Client: A methionine on one helix of my target, a YdhR family protein from Gammaproteobacteria, meets aromatic side chains from all three binding loops of my nanobody.

The target is: MMELHSEWVEIMHIQVVTFSSDISRDDYEAMVLEGAPVWAAVPSLIIKHFVYNFEEHKFGGIYLWEDEESMQEYCKSDLFKSVIEHPAFSDHKSQIFEVHELGRIMQENK

The starting binder is: QVQLVETGGGLVQPGGSLRLSCTASGFTGTPNFNTWYRQAPGKQRELVAVIFVKSGKRNYTDSVRGRFTISRDNTKNMVYLQMNSLKPEDTAVYYCNVGWGGSWGQGTQVTVSS

Predicted structure:
């Protein structure tokens, strides 16, 4: 007979980091190519989107984290410091959102 | 596996110059961009210069812009940092890397003192 246990569900967090830049398409691609394996190794990062809008000169990353603690550890890291202080970018902005536990929609089995 | 070796550090007076070199041991192919970082005693490592391999574009943090020049010899996969008009606040261990990092060499000490 299986016992029922009370479990904690960590609240997922979305981190939106943006910058202004006159970086070229080729140079931004270079950043993405070098970055993908590095961010793939970051603990408890579910997904990172490298995002861009060349027309508005806006670039950044959108991160989905398993929990707040892991996101906060990343924000203290040398890796994140390199991002927000990167000399190709200016005007860094960061926004954090908690993800509502009830509203995740995954379109599988279509 | 890539190992990074930084050379060219030393003791210089304020206003002096140094040229740092970075070599990779082993076969690495061509990176997409190269970086120089530095770490002063008791401080977090910070990025100071970037060169994009394809475009040749270079970027610098404000603290070194106009004084430091990153360059690259594409035929030898060597990266350099020319440091001019050195100040005491430039005292640090300097590290090169490929892109955002991954593994680090031992670095090379730069000390600017009168």
């Amino acid at each position: 007979m299986m016992e029922l246990h009370s479990e904690w569900v960590e609240i997922m967090h979305i981190q939106v980091v943006t910058f202004s830049s006159d970086i070229s398409r080729d140079d931004y691609e270079a950043m993405v190519l070098e970055g993908a394996p590095v961010w793939a190794a970051v603990p408890s990062l579910i997904i990172k989107h490298f995002v861009y809008n060349f027309e508005e000169h806006k670039f950044g990353g959108i991160y989905l984290w398993e929990d707040e603690e892991s996101m906060q550890e990343y924000c203290k890291s040398d890796l994140f410091k390199s991002v927000i202080e990167h000399p190709a970018f200016s005007d860094h902005k960061s926004q954090i959102f908690e993800v509502h536990e009830l509203g995740r929609i995954m379109q599988e089995n279509k | 596996q890539v190992q990074l070796v930084e050379t060219g550090g030393g003791l210089v007076q304020p206003g002096g110059s140094l040229r740092l070199s970075c070599t990779a041991s082993g076969f690495t192919g061509t990176p997409n961009f190269n970086t120089w970082y530095r770490q002063a005693p008791g401080k977090q490592r910070e990025l100071v210069a970037v060169i994009f391999v394809k475009s040749g574009k270079r970027n610098y943090t404000d603290s070194v812009r106009g004084r430091f020049t990153i360059s690259r010899d594409n035929t030898k996969n060597m990266v350099y940092l020319q440091m001019n008009s050195l100040k005491p606040e430039d005292t640090a261990v300097y590290y090169c890397n490929v892109g955002w990092g991954g593994s680090w060499g031992q670095g090379t000490q730069v000390t600017v003192s009168s």

Consultant: That is target Met31, touched by binder Phe33 in CDR1, Phe52 in CDR2 and Trp100 in CDR3, numbering each chain sequentially. Every structure and binding outcome here is computed, not measured. Each step mutates the best design so far, the incumbent.

Client: Binder Gly99 grazes target Glu34. What is the net effect of G99I?

Consultant: A large predicted loss. Ile99 reaches target Met31, but binder Asn32 loses its backbone hydrogen bond to Glu34. The added bulk probably displaces CDR1.

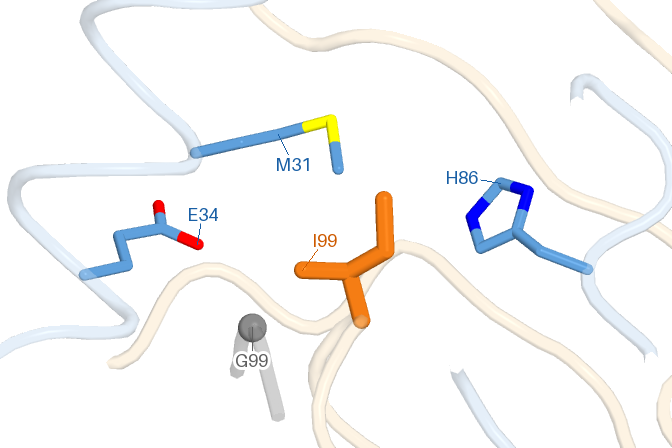
G99I near target Met31, Glu34 and His86, with the old side chain gray, the new one orange and the target blue. These views use one predicted model apiece and draw its polar contacts as dashes; only those that persist from model to model count as bonds in the text.

Client: Say we make V50S+F52W. Val50 rests on target His86 and Pro87, and Phe52 on Asp27, Ala30 and Met31. Gain, loss or no real change?

Consultant: Loss, predicted to be large. Ser50 keeps only Pro87, while Trp52 trades Ala30 for target Ile23, His86 and Ala88. CDR1 loosens too, and either mutation could be responsible.

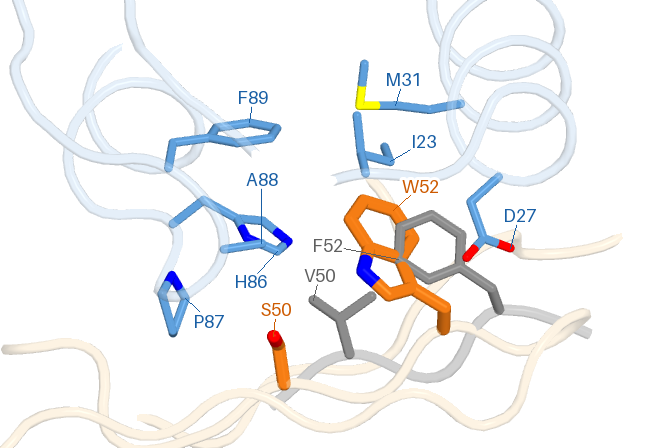
V50S+F52W near target Ile23, Met31, His86 and Pro87.

Client: Asn32 touches target Ala30 and Leu33 and hydrogen-bonds to Glu34; Phe33 lies against Ala30, Met31 and Glu34. How does binding shift, if at all, with N32I+F33H?

Consultant: Sharply downward in the prediction. No reliable pose emerges, so contacts cannot explain it.

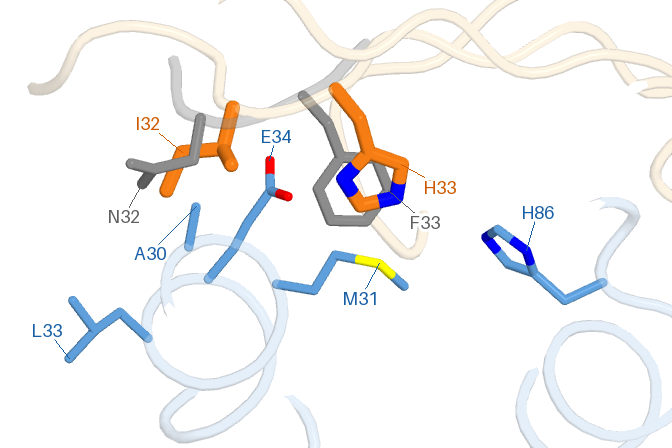
N32I+F33H near target Ala30, Met31, Leu33 and Glu34.

Client: Val98 only brushes target Glu34. What is the net effect of V98T?

Consultant: A predicted loss. Thr98 brushes it too, but binder Asn32 loses its backbone hydrogen bond. Valine may support CDR1 indirectly.

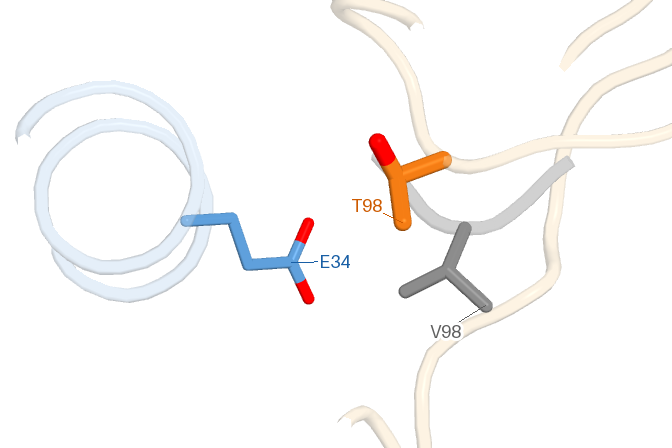
V98T beside target Glu34.

Client: Take F52V+G99R+G101I, changing the ring on target Met31 and the glycines skimming Glu34 and Val38. Gain, loss or neither?

Consultant: A heavy predicted loss, without a dependable pose. A smaller side chain at 52 or a crowded CDR3 could each contribute.

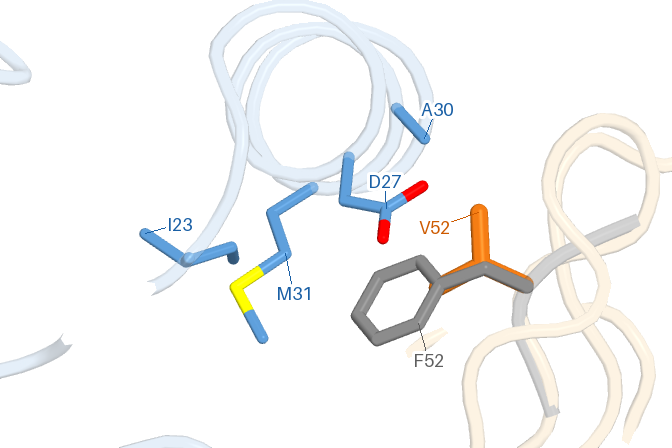
F52V, overlaid on the earlier design's pose, near target Ile23, Asp27, Ala30 and Met31.

Client: Ser55 hydrogen-bonds to target Asp27. Does S55T shift binding?

Consultant: It shifts upward in the prediction, making this the incumbent. Thr55 keeps the bond and also nestles against Asp27, probably through its extra methyl group.

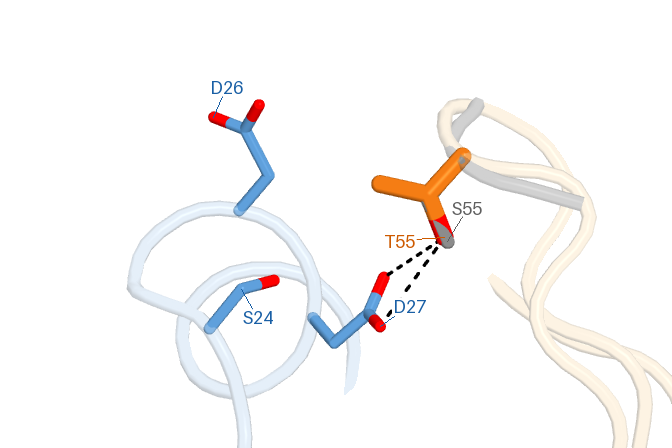
S55T near target Ser24, Asp26 and Asp27.

Client: Pro31 and Val98 graze target Glu34. Trp100 hydrogen-bonds to the target's Met31 backbone, amid Val38, Trp39, Val83 and His86. What is the net effect of P31R+V98I+W100F?

Consultant: A large computed loss. Arg31 makes only glancing contact, and Ile98 nothing lasting. Phe100 touches target Met31, Trp39 and Leu79 but cannot donate the hydrogen bond. That is a plausible cause, though not isolated.

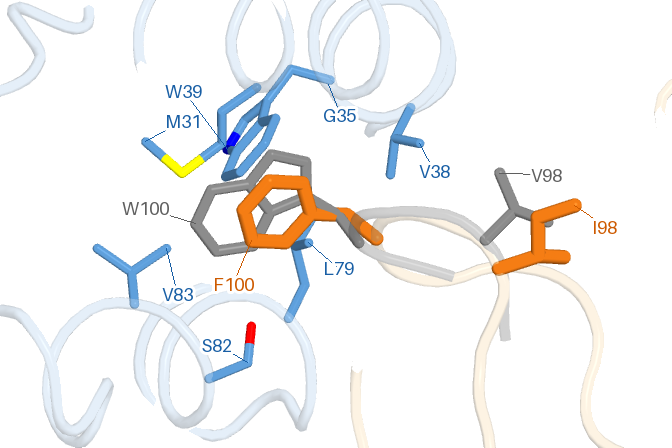
V98I+W100F near target Met31, Val38, Trp39 and Leu79.

Client: Say we introduce N32R+G99S, where Asn32 hydrogen-bonds to target Glu34 and Gly99 skims it. Gain, loss or no change?

Consultant: A predicted gain, and both carry forward. Arg32 retains the packing on target Ala30 and Leu33 and forms a salt bridge with Glu34, while Ser99 hardly engages. Charge pairing seems the likelier reason, but the mutations come together.

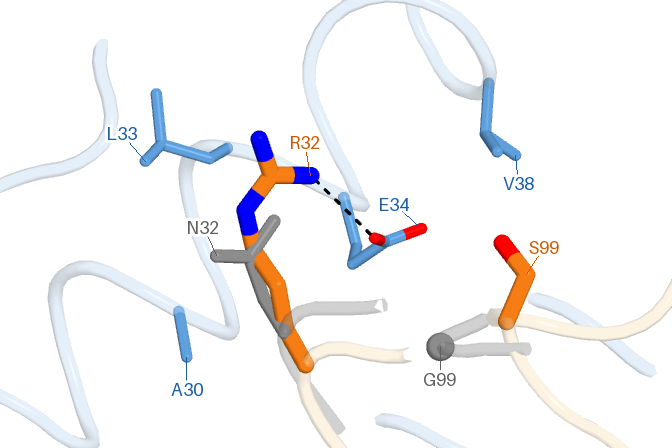
N32R+G99S near target Ala30, Leu33, Glu34 and Val38.

Client: Arg32 and Phe33 both lie against target Ala30 and Glu34. How does binding respond to R32L+F33I?

Consultant: It is expected to fall steeply. Neither replacement holds contact with the target, suggesting that hydrophobicity alone cannot replace the charge and the ring.

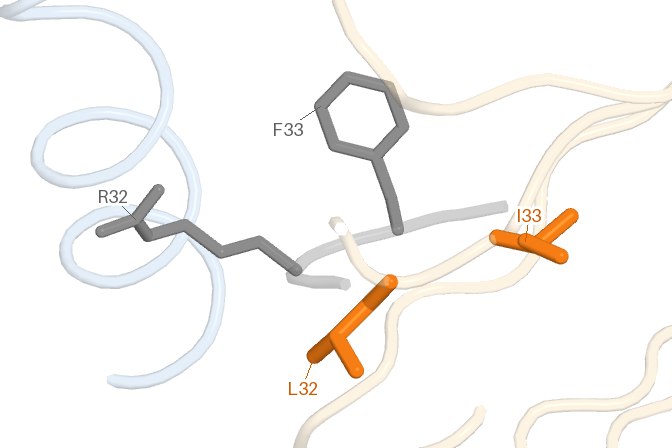
R32L+F33I, with the old binder overlaid on the new pose and no target residue near enough to draw.

Client: Asn59 rests on target Pro87 and Ala88. What is the net effect of N59H?

Consultant: Essentially none is predicted, so the incumbent stays. His59 covers the same loop residues, apparently about as well.

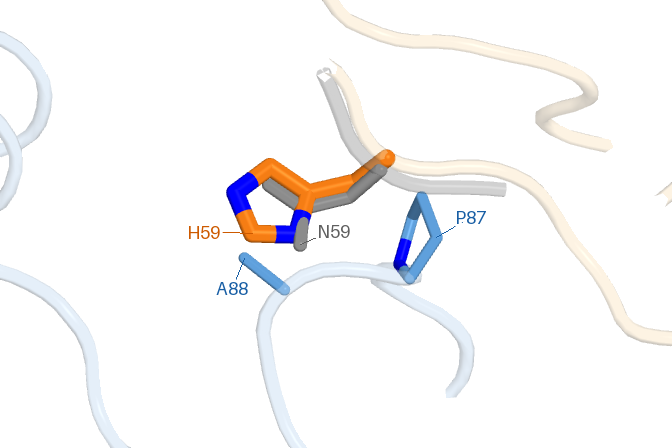
N59H beside target Pro87 and Ala88.

Client: And N59I, replacing that same asparagine: gain, loss or neither?

Consultant: A modelled loss. Ile59 still touches both residues, while binder Gln44 loses a hydrogen bond to target Lys76 and other contacts form. These changes offer no clear explanation.

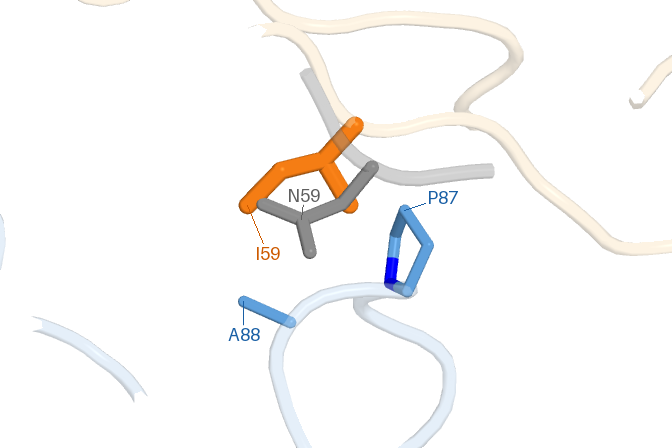
N59I beside target Pro87 and Ala88.

Client: Arg32 pairs with target Glu34. Which way, if any, does R32Q move binding?

Consultant: Far downward, by prediction. Gln32 still touches target Ala30 and Glu34, but the salt bridge and Leu33 contact disappear. Binder Ser99 gains a hydrogen bond to Glu34, which apparently cannot replace arginine's charge and reach.

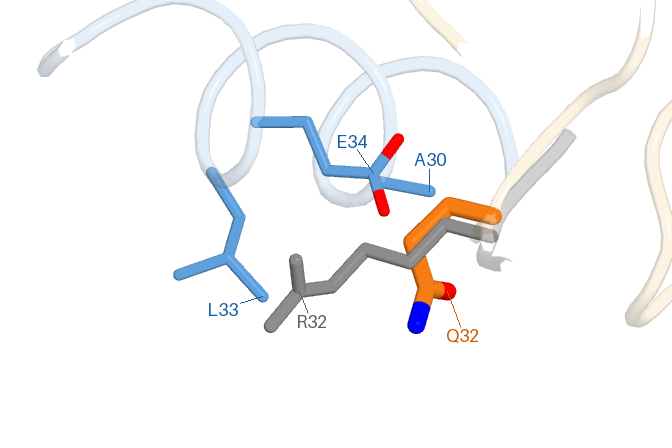
R32Q near target Ala30, Leu33 and Glu34.

Client: Asn59 sits on target Pro87 and Ala88, Ser99 grazes Glu34 and Val38, and Gly102 has no lasting partner. What is the net effect of N59H+S99G+G102Q?

Consultant: A predicted gain, giving a new incumbent. His59 keeps the loop contacts, Gln102 reaches target Leu79, and binder Arg32 adds a backbone hydrogen bond to Glu34. Since N59H alone is neutral, the CDR3 mutations may matter more, though neither is isolated.

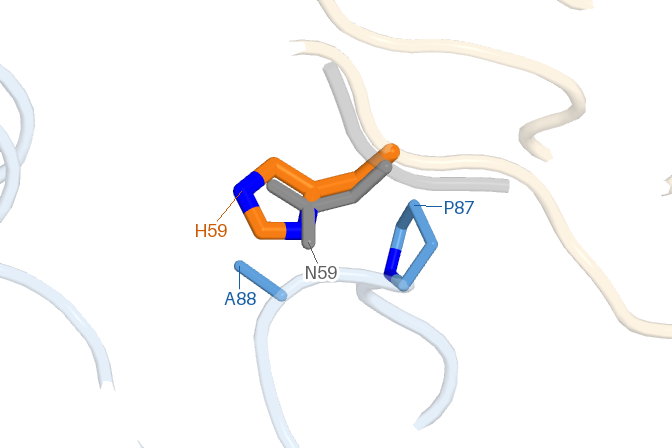
N59H beside target Pro87 and Ala88.

Client: Phe52 covers target Asp27, Ala30 and Met31. Suppose we make F52Y: gain, loss or no change?

Consultant: An expected loss. Tyr52 hydrogen-bonds to target His86 but leaves Met31, suggesting that the nonpolar contact is worth more.

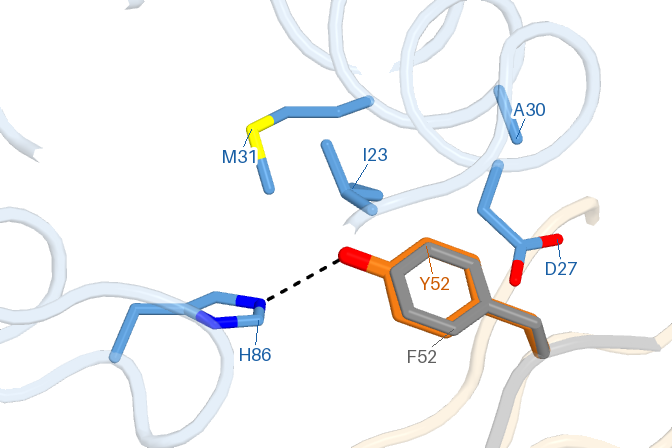
F52Y near target Asp27, Ala30, Met31 and His86.

Client: Pro31 and Val98 skim target Glu34, and Phe52 sits on Met31. How does binding shift with P31R+F52I+V98Y?

Consultant: It is predicted to drop sharply. With no trustworthy pose, the cause stays unresolved.

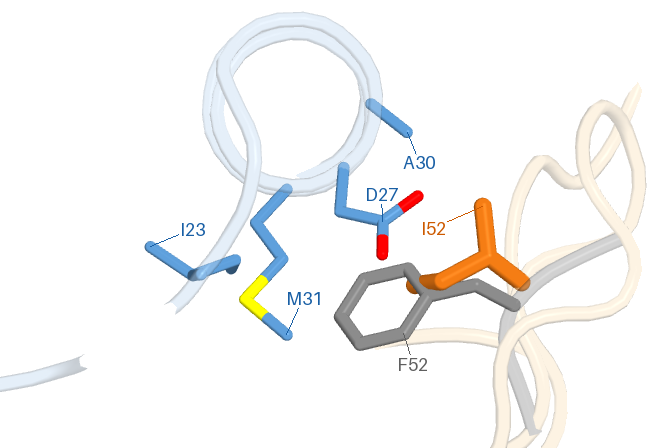
F52I near target Ile23, Asp27, Ala30 and Met31.

Client: Thr30 brushes target Glu34, while Thr55 bonds to and leans on Asp27. What is the net effect of T30P+T55S?

Consultant: No real change is predicted, and the incumbent stands. Pro30 remains peripheral, and Ser55 keeps the bond without the packing. Proline might offset that, or the methyl group may matter less here.

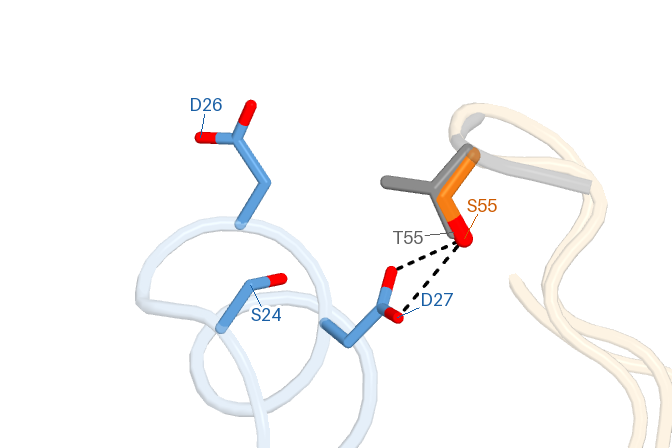
T55S near target Ser24, Asp26 and Asp27.

Client: Consider F33I+G99R, with Phe33 against target Ala30, Met31 and Glu34, and Gly99 just reaching Glu34. Gain, loss or neither?

Consultant: A large predicted loss. Arg99 forms a salt bridge with Glu34 and bonds to the Ala30 backbone, but Ile33 disengages and binder Arg32 sheds contacts. The new interactions seemingly cannot compensate for a loosened CDR1.

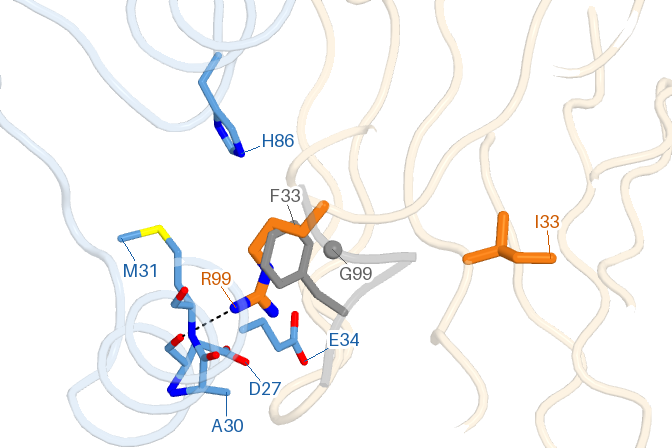
F33I+G99R near target Ala30, Met31 and Glu34.

Client: Trp100 spans the target from Met31 across to Ser82, Val83 and His86. Does W100Y shift binding?

Consultant: Downward, in the prediction. Tyr100 preserves the hydrogen bond to Met31 but misses those other residues, so the breadth of the double ring probably matters.

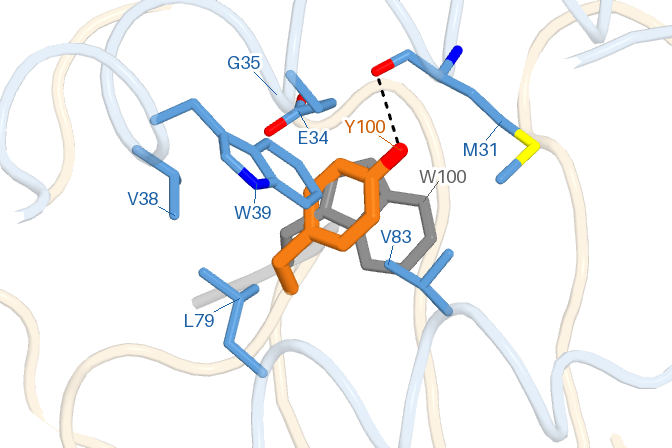
W100Y near target Met31, Trp39, Leu79 and Val83.

Client: What is the net effect of F52L, replacing the ring on target Asp27, Ala30 and Met31?

Consultant: A computed loss. Leu52 keeps Asp27 and Met31, but both it and binder Phe33 lose Ala30. Leucine probably covers too little of the helix.

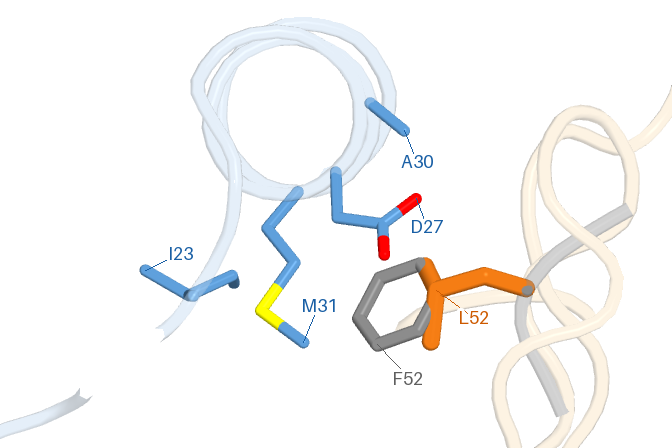
F52L near target Ile23, Asp27, Ala30 and Met31.

Client: Which design comes out best?

Consultant: The one carrying N32R+S55T+N59H+G102Q, with glycine restored at 99. It is predicted to bind far better than the start, with a confidently modelled interface.

Its sequence is: QVQLVETGGGLVQPGGSLRLSCTASGFTGTPRFNTWYRQAPGKQRELVAVIFVKTGKRHYTDSVRGRFTISRDNTKNMVYLQMNSLKPEDTAVYYCNVGWGQSWGQGTQVTVSS

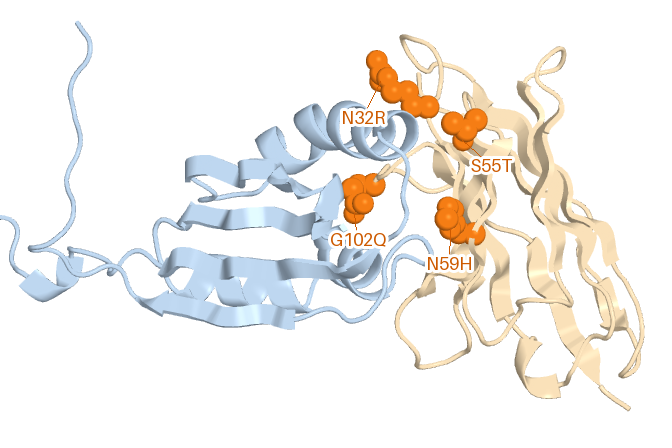
The final complex, with the target pale blue, the binder pale orange and side chains differing from the start as orange spheres.

Client: What does this target want from a binder?

Consultant: The predictions favor aromatic packing around target Met31, with polar partners alongside. Binder Trp100 bridges the helices and donates a hydrogen bond, while Phe52 does better than tyrosine or leucine. Phe33 looks worth keeping, although it is never mutated alone.

They also favor a long, positive side chain at binder position 32 for target Glu34, and a small hydroxyl side chain, preferably threonine, at 55 for target Asp27. Position 59 accepts asparagine or histidine over isoleucine, and Gln102 may help by reaching target Leu79. Binder Lys54 and Gln44 contact target Asp26 and Asp78 respectively, but their importance is untested.

The predictions argue against bulk at binder position 99, replacing Val98, shrinking Trp100 or neutralizing Arg32. New contacts that come with CDR1 slipping off the target helix are a poor trade.